# Reading a Basic Helical Face: Design Review of an Antibody Fv

## The problem at this site

The target is a GntR family transcriptional regulator from Planctomycetota, a family that typically binds DNA through a winged-helix domain. The site joins helical surface to a flexible loop. It is rich in arginine and lysine, with few acids and only small greasy patches, so a binder has to answer positive charge while still burying some hydrophobic surface. The binder is an antibody Fv, numbered sequentially along each chain (VH and VL).

Both the structures and the binding outcomes here are computed from models of the complex; nothing has been measured.

Target sequence: MLIQIQSGSGPIYQQIVDQIRFRIVAGQLRSGEELPTIRGLAESLQVNPNTIARAYRELEHEGLVEKRRTTGTFVSENSGSKSPARRRRLLTPEIDKLLILAGHLGVAKEELNELIQTRQKVIERRGKQQ

Starting design: VH: EVQLQESGPSLVKPSQTLSLTCSVTGDSITHIIWSWIRKFPGNKLEYMGYIVDKDDTEYHPSLKSRISITRDTSKNQYYLQLNSVTTEDTATYYCARFPFDYWGQGTSVTVSS VL: DIVLTQSPATLSVTPGDSVSLSCRASQSVNDNLHWYQQKSHESPRLLIKYASTRASGIPSRFSGSGSGTDFTLSINSVETEDFGMYFCQQTKSTLSTFGGGTKLEIK

Co-folded model of the target and the binder:
Amino acid sequence: MLIQIQSGSGPIYQQIVDQIRFRIVAGQLRSGEELPTIRGLAESLQVNPNTIARAYRELEHEGLVEKRRTTGTFVSENSGSKSPARRRRLLTPEIDKLLILAGHLGVAKEELNELIQTRQKVIERRGKQQ
Amino acid sequence: EVQLQESGPSLVKPSQTLSLTCSVTGDSITHIIWSWIRKFPGNKLEYMGYIVDKDDTEYHPSLKSRISITRDTSKNQYYLQLNSVTTEDTATYYCARFPFDYWGQGTSVTVSS
Amino acid sequence: DIVLTQSPATLSVTPGDSVSLSCRASQSVNDNLHWYQQKSHESPRLLIKYASTRASGIPSRFSGSGSGTDFTLSINSVETEDFGMYFCQQTKSTLSTFGGGTKLEIK
């Protein structure tokens, strides 16, 4: 699993949470799949194991991952790609932030919709080139 | 509800091995970080070490030559062994779960002849 | 080792007073600083996690603030059950460390 930590993009544990959450919701990490070991991921990212443990606890609190009798942390059976309500709950705060920013910048509703469609095409083109 | 409970001897002679058990209910030790911490007379707390993942451990440098932390996931228990004890190991010993929201009640261990 | 220095060592107050306890780290721990209360013959009780988040079941008179190296535990209107020892702990390093404690006692 490739996670990229960016300086200035918020607390490291939260960046880890956000990137794993995205992979689960997008179906890249499937229900029942095991996440990396805490020390393995900490070594890979050059961060403290407590940072990974904090991120995994947050994902567990959100219901995205679960523990089992076997050692490890696993994507839960009810991960976000199977729950429309969960998908809406994850997207709503981001949409609110966008709408608030657009309001501050004086962006009209039609202009915002056009920008969204343009960005969707750019993101889709990037995914196909890989 | 998560509960941790320490058990073991209350009196150990110098040069012997101290062995303690932490029994866990309400959570699984197969996940996250599980720790041993001790409090000396005079209220000084020392983080002794932890066990994580597939029996990976890390220990306080002053203890690493004589400490061992192990677990039995089928019993949901993890263990502390401290070899070659001296009177300076007299303390109350706690087990705790990351992020240290749950602690055992503590077990008082005296090392004396 | 990240050293945590707590001050004052002892704080004598009357119930109803408001107090602040200090914890200073020898290097930045970001928000990885936690506060505990420990009464005689009891295990530590988590009060505040990650500098400012009150743990479940902790009265609102307890609050935490700070980040980096300087942290404060505030108790608004001390109650008689609040007397005892208070410790800070950092978890920035996996082998975490504790402060030496502040004793809150009745004047």
């Amino acid at each position: 699993m490739l996670i990229q930590i960016q300086s200035g993009s918020g607390p490291i544990y939260q960046q880890i949470v956000d990137q794993i959450r995205f992979r689960i919701v997008a179906g890249q990490l499937r229900s029942g799949e095991e996440l990396p070991t805490i020390r393995g991921l900490a070594e890979s990212l050059q961060v403290n194991p407590n940072t990974i443990a904090r991120a995994y606890r947050e994902l567990e609190h959100e219901g995205l991952v679960e523990k089992r009798r076997t050692t490890g942390t696993f994507v839960s059976e009810n991960s976000g790609s199977k729950s429309p309500a969960r998908r809406r709950r994850l997207l709503t705060p981001e949409i609110d932030k966008l709408l608030i920013l657009a309001g501050h910048l004086g962006v009209a509703k039609e202009e915002l919709n056009e920008l969204i469609q343009t960005r969707q095409k750019v993101i889709e083109r990037r995914g196909k080139q890989q | 509800e998560v509960q941790l409970q320490e058990s073991g001897p209350s009196l150990v002679k110098p040069s012997q091995t101290l062995s303690l058990t932490c029994s866990v209910t309400g959570d699984s030790i197969t996940h996250i970080i599980w720790s041993w911490i001790r409090k000396f007379p005079g209220n000084k707390l020392e983080y002794m070490g932890y066990i994580v993942d597939k029996d990976d451990t890390e220990y306080h440098p002053s203890l690493k030559s004589r400490i061992s932390i192990t677990r039995d996931t089928s019993k949901n228990q993890y263990y502390l062994q401290l070899n070659s004890v001296t009177t300076e190991d007299t303390a109350t010993y706690y087990c705790a779960r990351f992020p240290f929201d749950y602690w055992g009640q503590g077990t008082s261990v005296t090392v004396s002849s | 080792d990240i050293v945590l220095t707590q001050s004052p060592a002892t704080l004598s107050v009357t119930p109803g007073d408001s107090v602040s306890l200090s914890c200073r780290a020898s290097q930045s721990v970001n928000d990885n600083l936690h506060w505990y209360q420990q009464k005689s013959h009891e295990s530590p009780r988590l009060l505040i996690k990650y500098a400012s988040t009150r743990a479940s079941g902790i009265p609102s008179r307890f609050s935490g603030s700070g980040s980096g190296t300087d942290f404060t535990l505030s108790i608004n209107s001390v109650e008689t059950e609040d007397f005892g020892m208070y410790f800070c702990q950092q978890t920035k390093s996996t082998l975490s460390t504790f402060g030496g404690g502040t004793k809150l006692e009745i004047k």

## VL loops over N48, P49 and N50

The first mutant carries three VL swaps: Y to H at position 50 in CDR-L2, and S to L at 93 and T to S at 94 in CDR-L3. It is a much poorer predicted binder, and the starting design stays the working design. There, VL Y50 packs against target R54, the S93 backbone hydrogen-bonds to N50, and T94 hydrogen-bonds to N48 and touches P49. The model finds no reliable placement for the mutant. Bulky, greasy leucine may suit this polar stretch badly, but the swaps can't be separated.

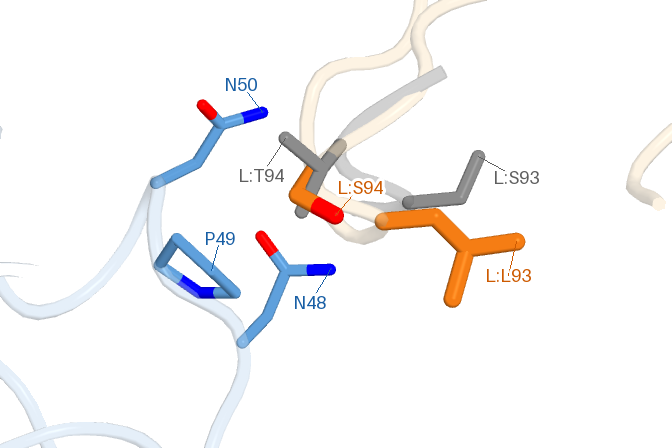
Close-up of VL T94S and S93L beside target N48, P49 and N50, with the old side chains gray, the new ones orange and the target blue. These views use one predicted model apiece and draw its polar contacts as dashes; a bond that most other predictions lack is treated as absent in the text.

## CDR-H1 and CDR-H2 across the helices and the basic loop

The next mutant combines H to F at VH 31 (CDR-H1), D to N at VH 53 (CDR-H2) and D to N at VL 31 (CDR-L1). Predicted affinity falls sharply, and the swaps are dropped. VH H31 hydrogen-bonds to target E60 and T73, the VH D53 side chain bonds to the backbone of I38 and R39, and VL D31 forms a salt bridge with R54. The trio removes two negative charges facing a basic surface, a likely but unisolated cause.

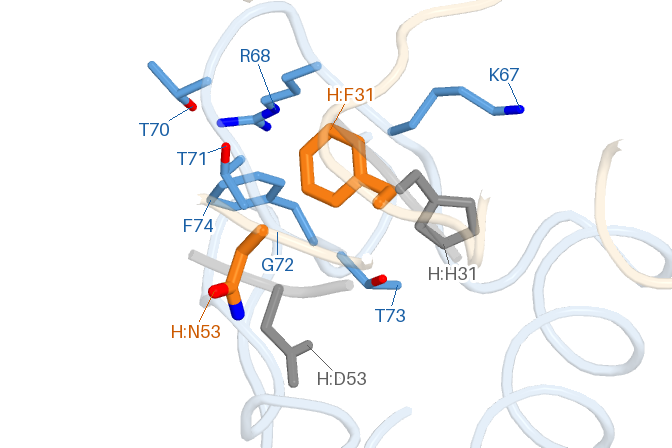
VH H31F and D53N, laid onto the earlier pose, near target K67, R68, T70, T71, G72, T73 and F74.

K to T at VH position 54, in CDR-H2, is tested alone. The modelled interaction gets much weaker, so K54 stays. In the working design K54 only grazes target T71, and that slight contact doesn't account for so large a drop.

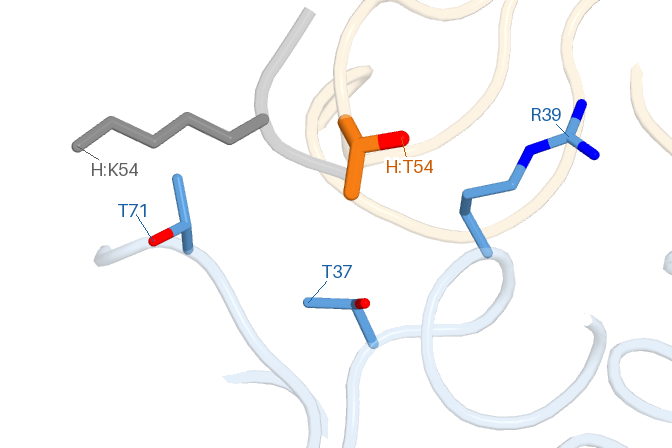
VH K54T in CDR-H2, with target T37, R39 and T71.

Another mutant joins D to I at VH 27 (CDR-H1), V to D at VH 52 (CDR-H2) and Y to T at VL 50. It is predicted to bind far more weakly and is set aside. D27 has salt bridges with target R57 and K67, V52 packs on I38 and R39, and VL Y50 covers R54. Isoleucine can't replace D27's charge, which may contribute, though the other swaps also disturb contacts.

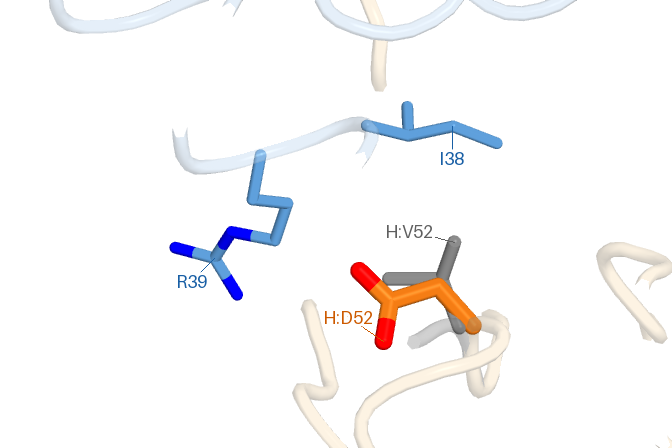
VH V52D, laid onto the earlier pose, beside target I38 and R39.

Next come I to L at VH 32 (CDR-H1), F to T at VH 98 (CDR-H3) and T to Y at VL 91 (CDR-L3). This too is a far poorer predicted binder, and the working design is unchanged. I32 packs on target R57, F98 fills the space around N50, A53 and R54, and the VL T91 backbone bonds to N50. Threonine is much smaller than phenylalanine, so lost packing at 98 is plausible but unproven.

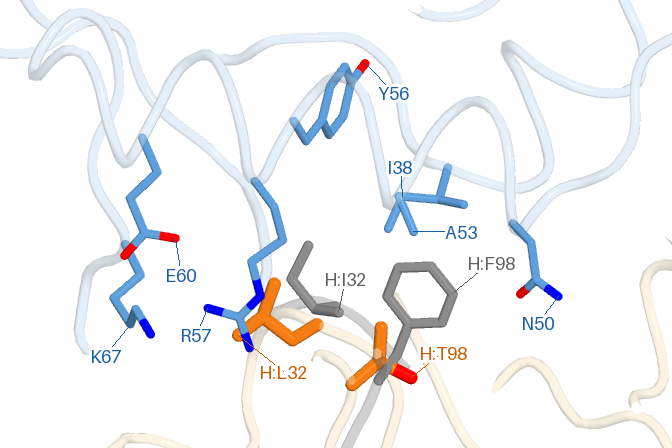
VH F98T and I32L, laid onto the earlier pose, among target I38, N50, A53, Y56, R57, E60 and K67.

I to A at VH position 33, in CDR-H1, is a single swap. It is predicted to weaken binding greatly, and isoleucine is kept. I33 packs on target A53; alanine, being smaller, probably leaves that contact underfilled.

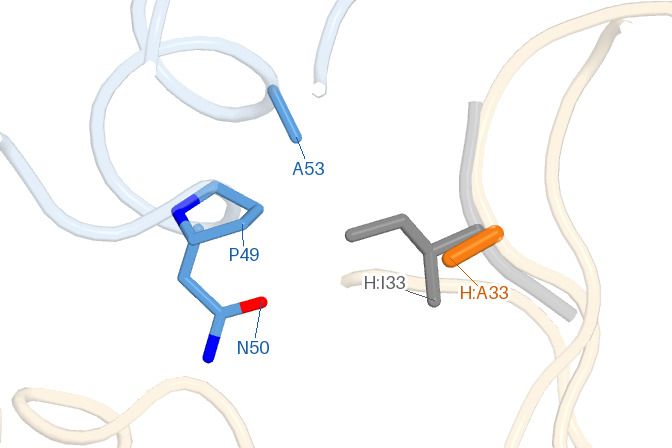
VH I33A, laid onto the earlier pose, near target P49, N50 and A53.

D to F at VH position 56, in CDR-H2, is also made alone. Predicted affinity drops steeply, and D56 remains. The aspartate lies against target R39. Phenylalanine offers bulk there but no negative charge for the arginine, which probably explains some of the loss.

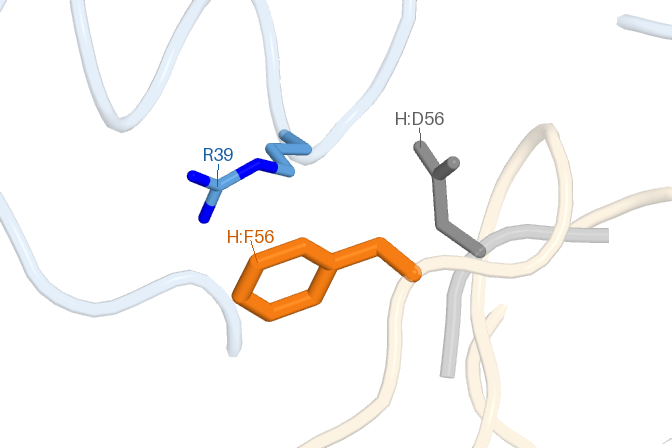
VH D56F in CDR-H2, with target R39.

H to Y at VH position 31, in CDR-H1, is made alone on the same design. The modelled interaction gets much stronger, and Y31 enters the working design. Histidine's hydrogen bonds to target E60 and T73 give way to bonds with E60 and the Y56 backbone, and packing now spans R57, E60, K67 and T73. Tyrosine's larger aromatic ring, with its hydroxyl, plausibly suits this mixed surface. Nearby, T30 gains packing on R69, I32 on Y56, and K54 a hydrogen bond to T71.

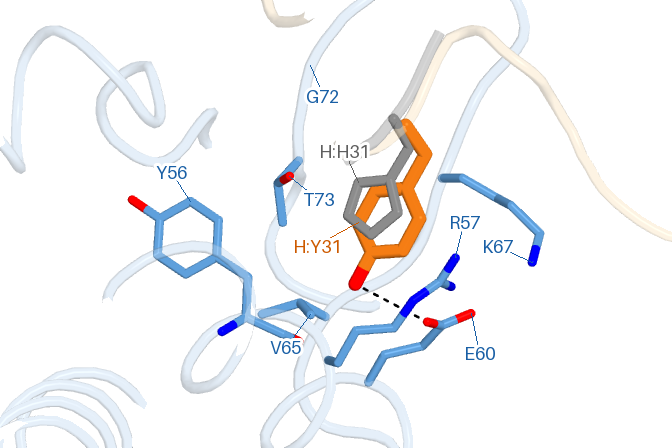
VH H31Y in CDR-H1, with target Y56, R57, E60, V65, K67, G72 and T73.

## CDR-H3, CDR-H1 and the VL loops together

A further mutant pairs R to D at VH 97 (CDR-H3) with S to Y at VL 93 and T to Y at VL 94. It proves a far poorer predicted binder, so all three swaps are discarded. VH R97 packs on target R57 despite their like charges, while VL S93 and T94 bond to N50 and N48. Aspartate should ease the repulsion, yet the whole mutant loses its dependable pose; two bulky tyrosines in CDR-L3 may be hard to fit.

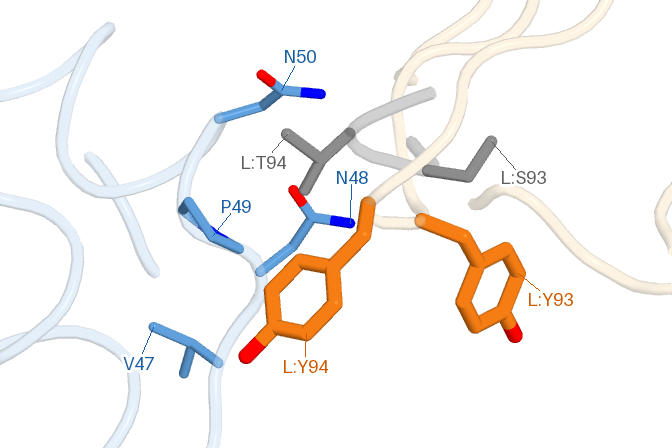
VL T94Y and S93Y, with target V47, N48, P49 and N50.

The mutant with D to N at VH 27, Y to P at VH 31 and S to D at VL 93 follows. Predicted binding weakens severely, and Y31 stays in place. Proline can reproduce neither tyrosine's hydrogen bonds to target E60 and the Y56 backbone nor its aromatic packing. That is a reasonable suspicion, but D27's salt bridges are altered in the same mutant.

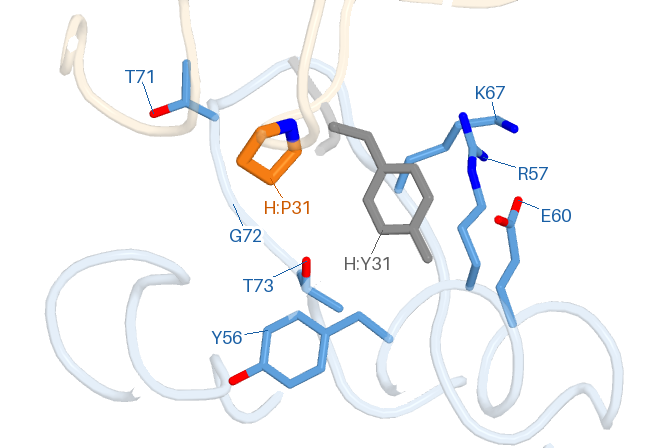
VH Y31P, laid onto the earlier pose, near target Y56, R57, E60, K67, T71, G72 and T73.

Then E to D at VH 58 (CDR-H2) is combined with D to F at VL 31 and K to M at VL 92 (CDR-L3). The result is a much weaker predicted binder, and the working design stands. VL D31 holds its salt bridge to target R54, the K92 backbone bonds to N48, and VH E58 has only slight contact with R39. Phenylalanine can't form the salt bridge at VL 31, a likely contributor among three changes.

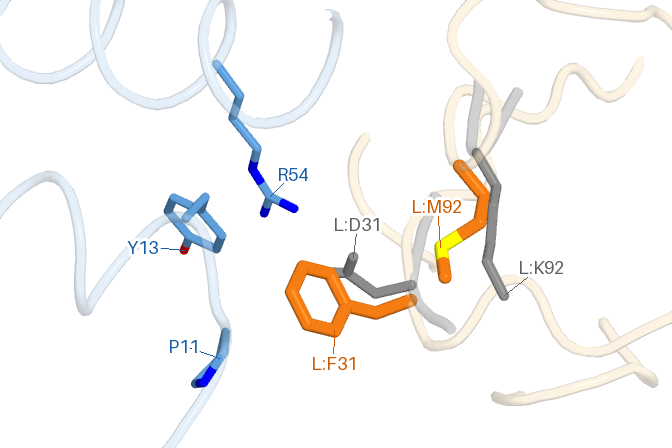
VL D31F and K92M, laid onto the earlier pose, with target P11, Y13 and R54.

## Charge around E60, R54 and R39

Here Y to H at VH 31 is joined by D to E at VL 31 and K to D at VL 92. Predicted affinity increases plainly, and all three swaps are carried forward. H31 again bonds to target E60 and T73, giving up the Y56 backbone bond and the packing on R57. VL E31 keeps the salt bridge to R54, and the D92 backbone keeps its bond to N48. VH E58 gains a salt bridge with R39, while VL T94 loses its bond to N48. Replacing a lysine with an acid may suit this basic surface, but no single swap can claim the gain.

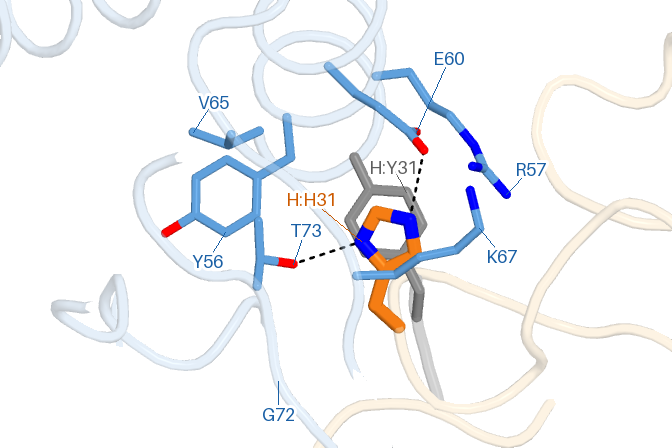
VH Y31H in CDR-H1, with target Y56, R57, E60, V65, K67, G72 and T73.

## The CDR-H1 pocket and its neighbors

I to F at VH position 32, in CDR-H1, is tried by itself. The modelled interaction becomes far weaker, and I32 is retained. Isoleucine packs on target I38, A53, Y56 and R57; phenylalanine touches Y56, R57 and E60 but loses I38 and A53. H31 also loses its contacts with E60, and T30 its packing on R69. The bulkier ring seems to disturb its neighbors.

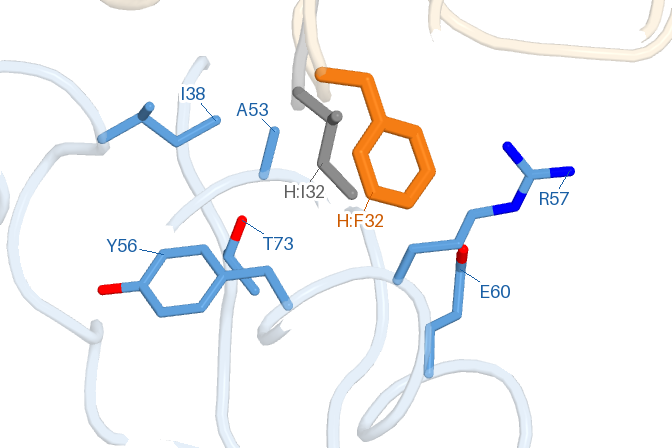
VH I32F in CDR-H1, with target I38, A53, Y56, R57, E60 and T73.

The following mutant holds T to V at VH 30 (CDR-H1), P to A at VH 99 (CDR-H3) and S to A at VL 93. It is predicted to bind much less well, and none of the swaps is kept. The T30 side chain hydrogen-bonds to the backbone of target R68, and its own backbone pairs with G72. Valine lacks the hydroxyl needed for the first bond, which may matter, though the effect isn't isolated.

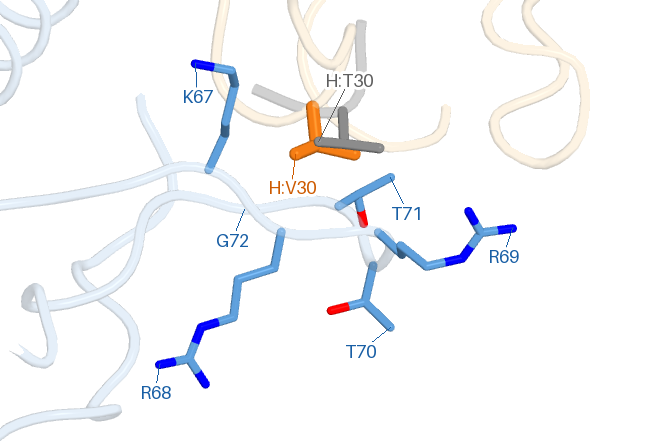
VH T30V, laid onto the earlier pose, along target K67, R68, R69, T70, T71 and G72.

## CDR-H3 at R57, and the I38 and R39 edge

R to N at VH position 97, in CDR-H3, is a lone swap. Predicted affinity decreases, though less drastically than in many other mutants, and R97 stays. Asparagine removes the like charge facing target R57, but also the packing, leaving no lasting contact. Lost contact appears to cost more than the repulsion did.

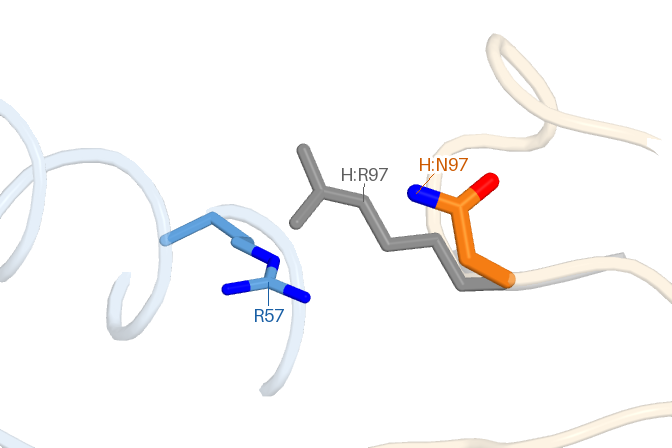
VH R97N in CDR-H3, with target R57.

Another mutant brings together I to N at VH 32, V to E at VH 52 and Y to W at VL 50. It is a far poorer predicted binder, and the working design is unaltered. I32 and V52 both pack on target I38, and VL Y50 on R54. Putting polar asparagine and charged glutamate at the two greasy positions probably costs packing, with tryptophan's share unknown.

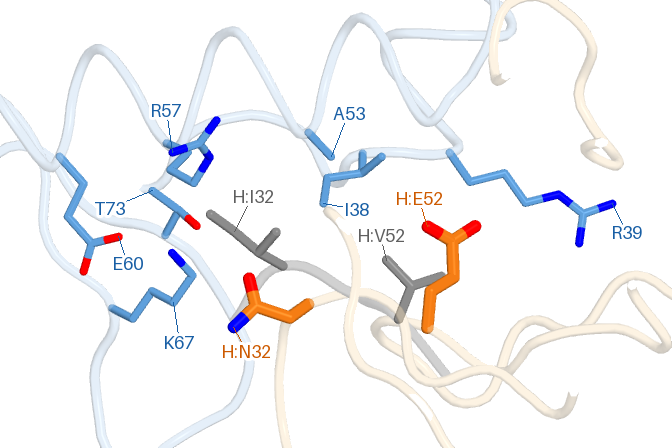
VH I32N and V52E, with target I38, R39, A53, R57, E60, K67 and T73.

## The resulting design

The best design overall is the one carrying H31 in VH with E31 and D92 in VL. Only the two VL residues differ from the start, and it is a far stronger predicted binder than that design.

Final design: VH: EVQLQESGPSLVKPSQTLSLTCSVTGDSITHIIWSWIRKFPGNKLEYMGYIVDKDDTEYHPSLKSRISITRDTSKNQYYLQLNSVTTEDTATYYCARFPFDYWGQGTSVTVSS VL: DIVLTQSPATLSVTPGDSVSLSCRASQSVNENLHWYQQKSHESPRLLIKYASTRASGIPSRFSGSGSGTDFTLSINSVETEDFGMYFCQQTDSTLSTFGGGTKLEIK

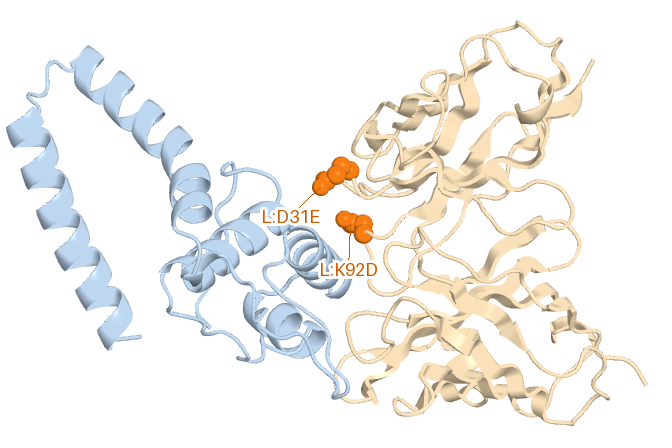
The whole final complex, target pale blue and binder pale orange, with the side chains that differ from the start, VL E31 and D92, as orange spheres.

## What this target wants from a binder

The predictions favor a compact, greasy CDR-H1 core. I33 should keep its size, and I32 its shape: phenylalanine fails alone, while leucine and asparagine fail only in company. V52 and F98 look best left hydrophobic, though their evidence is also from combined swaps.

Around that core, the predictions favor acids facing target arginines and lysines. D56 has the clearest support; D27, D53 and an acid at VL 31 are sensible but less certain. At VH 31, tyrosine beats histidine in the starting background, yet histidine sits in the best design, so both deserve consideration. An aromatic or proline swap there isn't automatically equivalent: phenylalanine and proline appear only in failed combinations.

Keep K54 and R97, even though they are positive on a basic site; each loses predicted binding when replaced alone. Keep T30 for its polar side chain, and treat VL Y50, T91 and S93 cautiously, since every mutant changing them fares badly, always with other swaps present. VL 92 tolerates aspartate in the best design. Above all, avoid trading away charge or close packing merely to add bulk.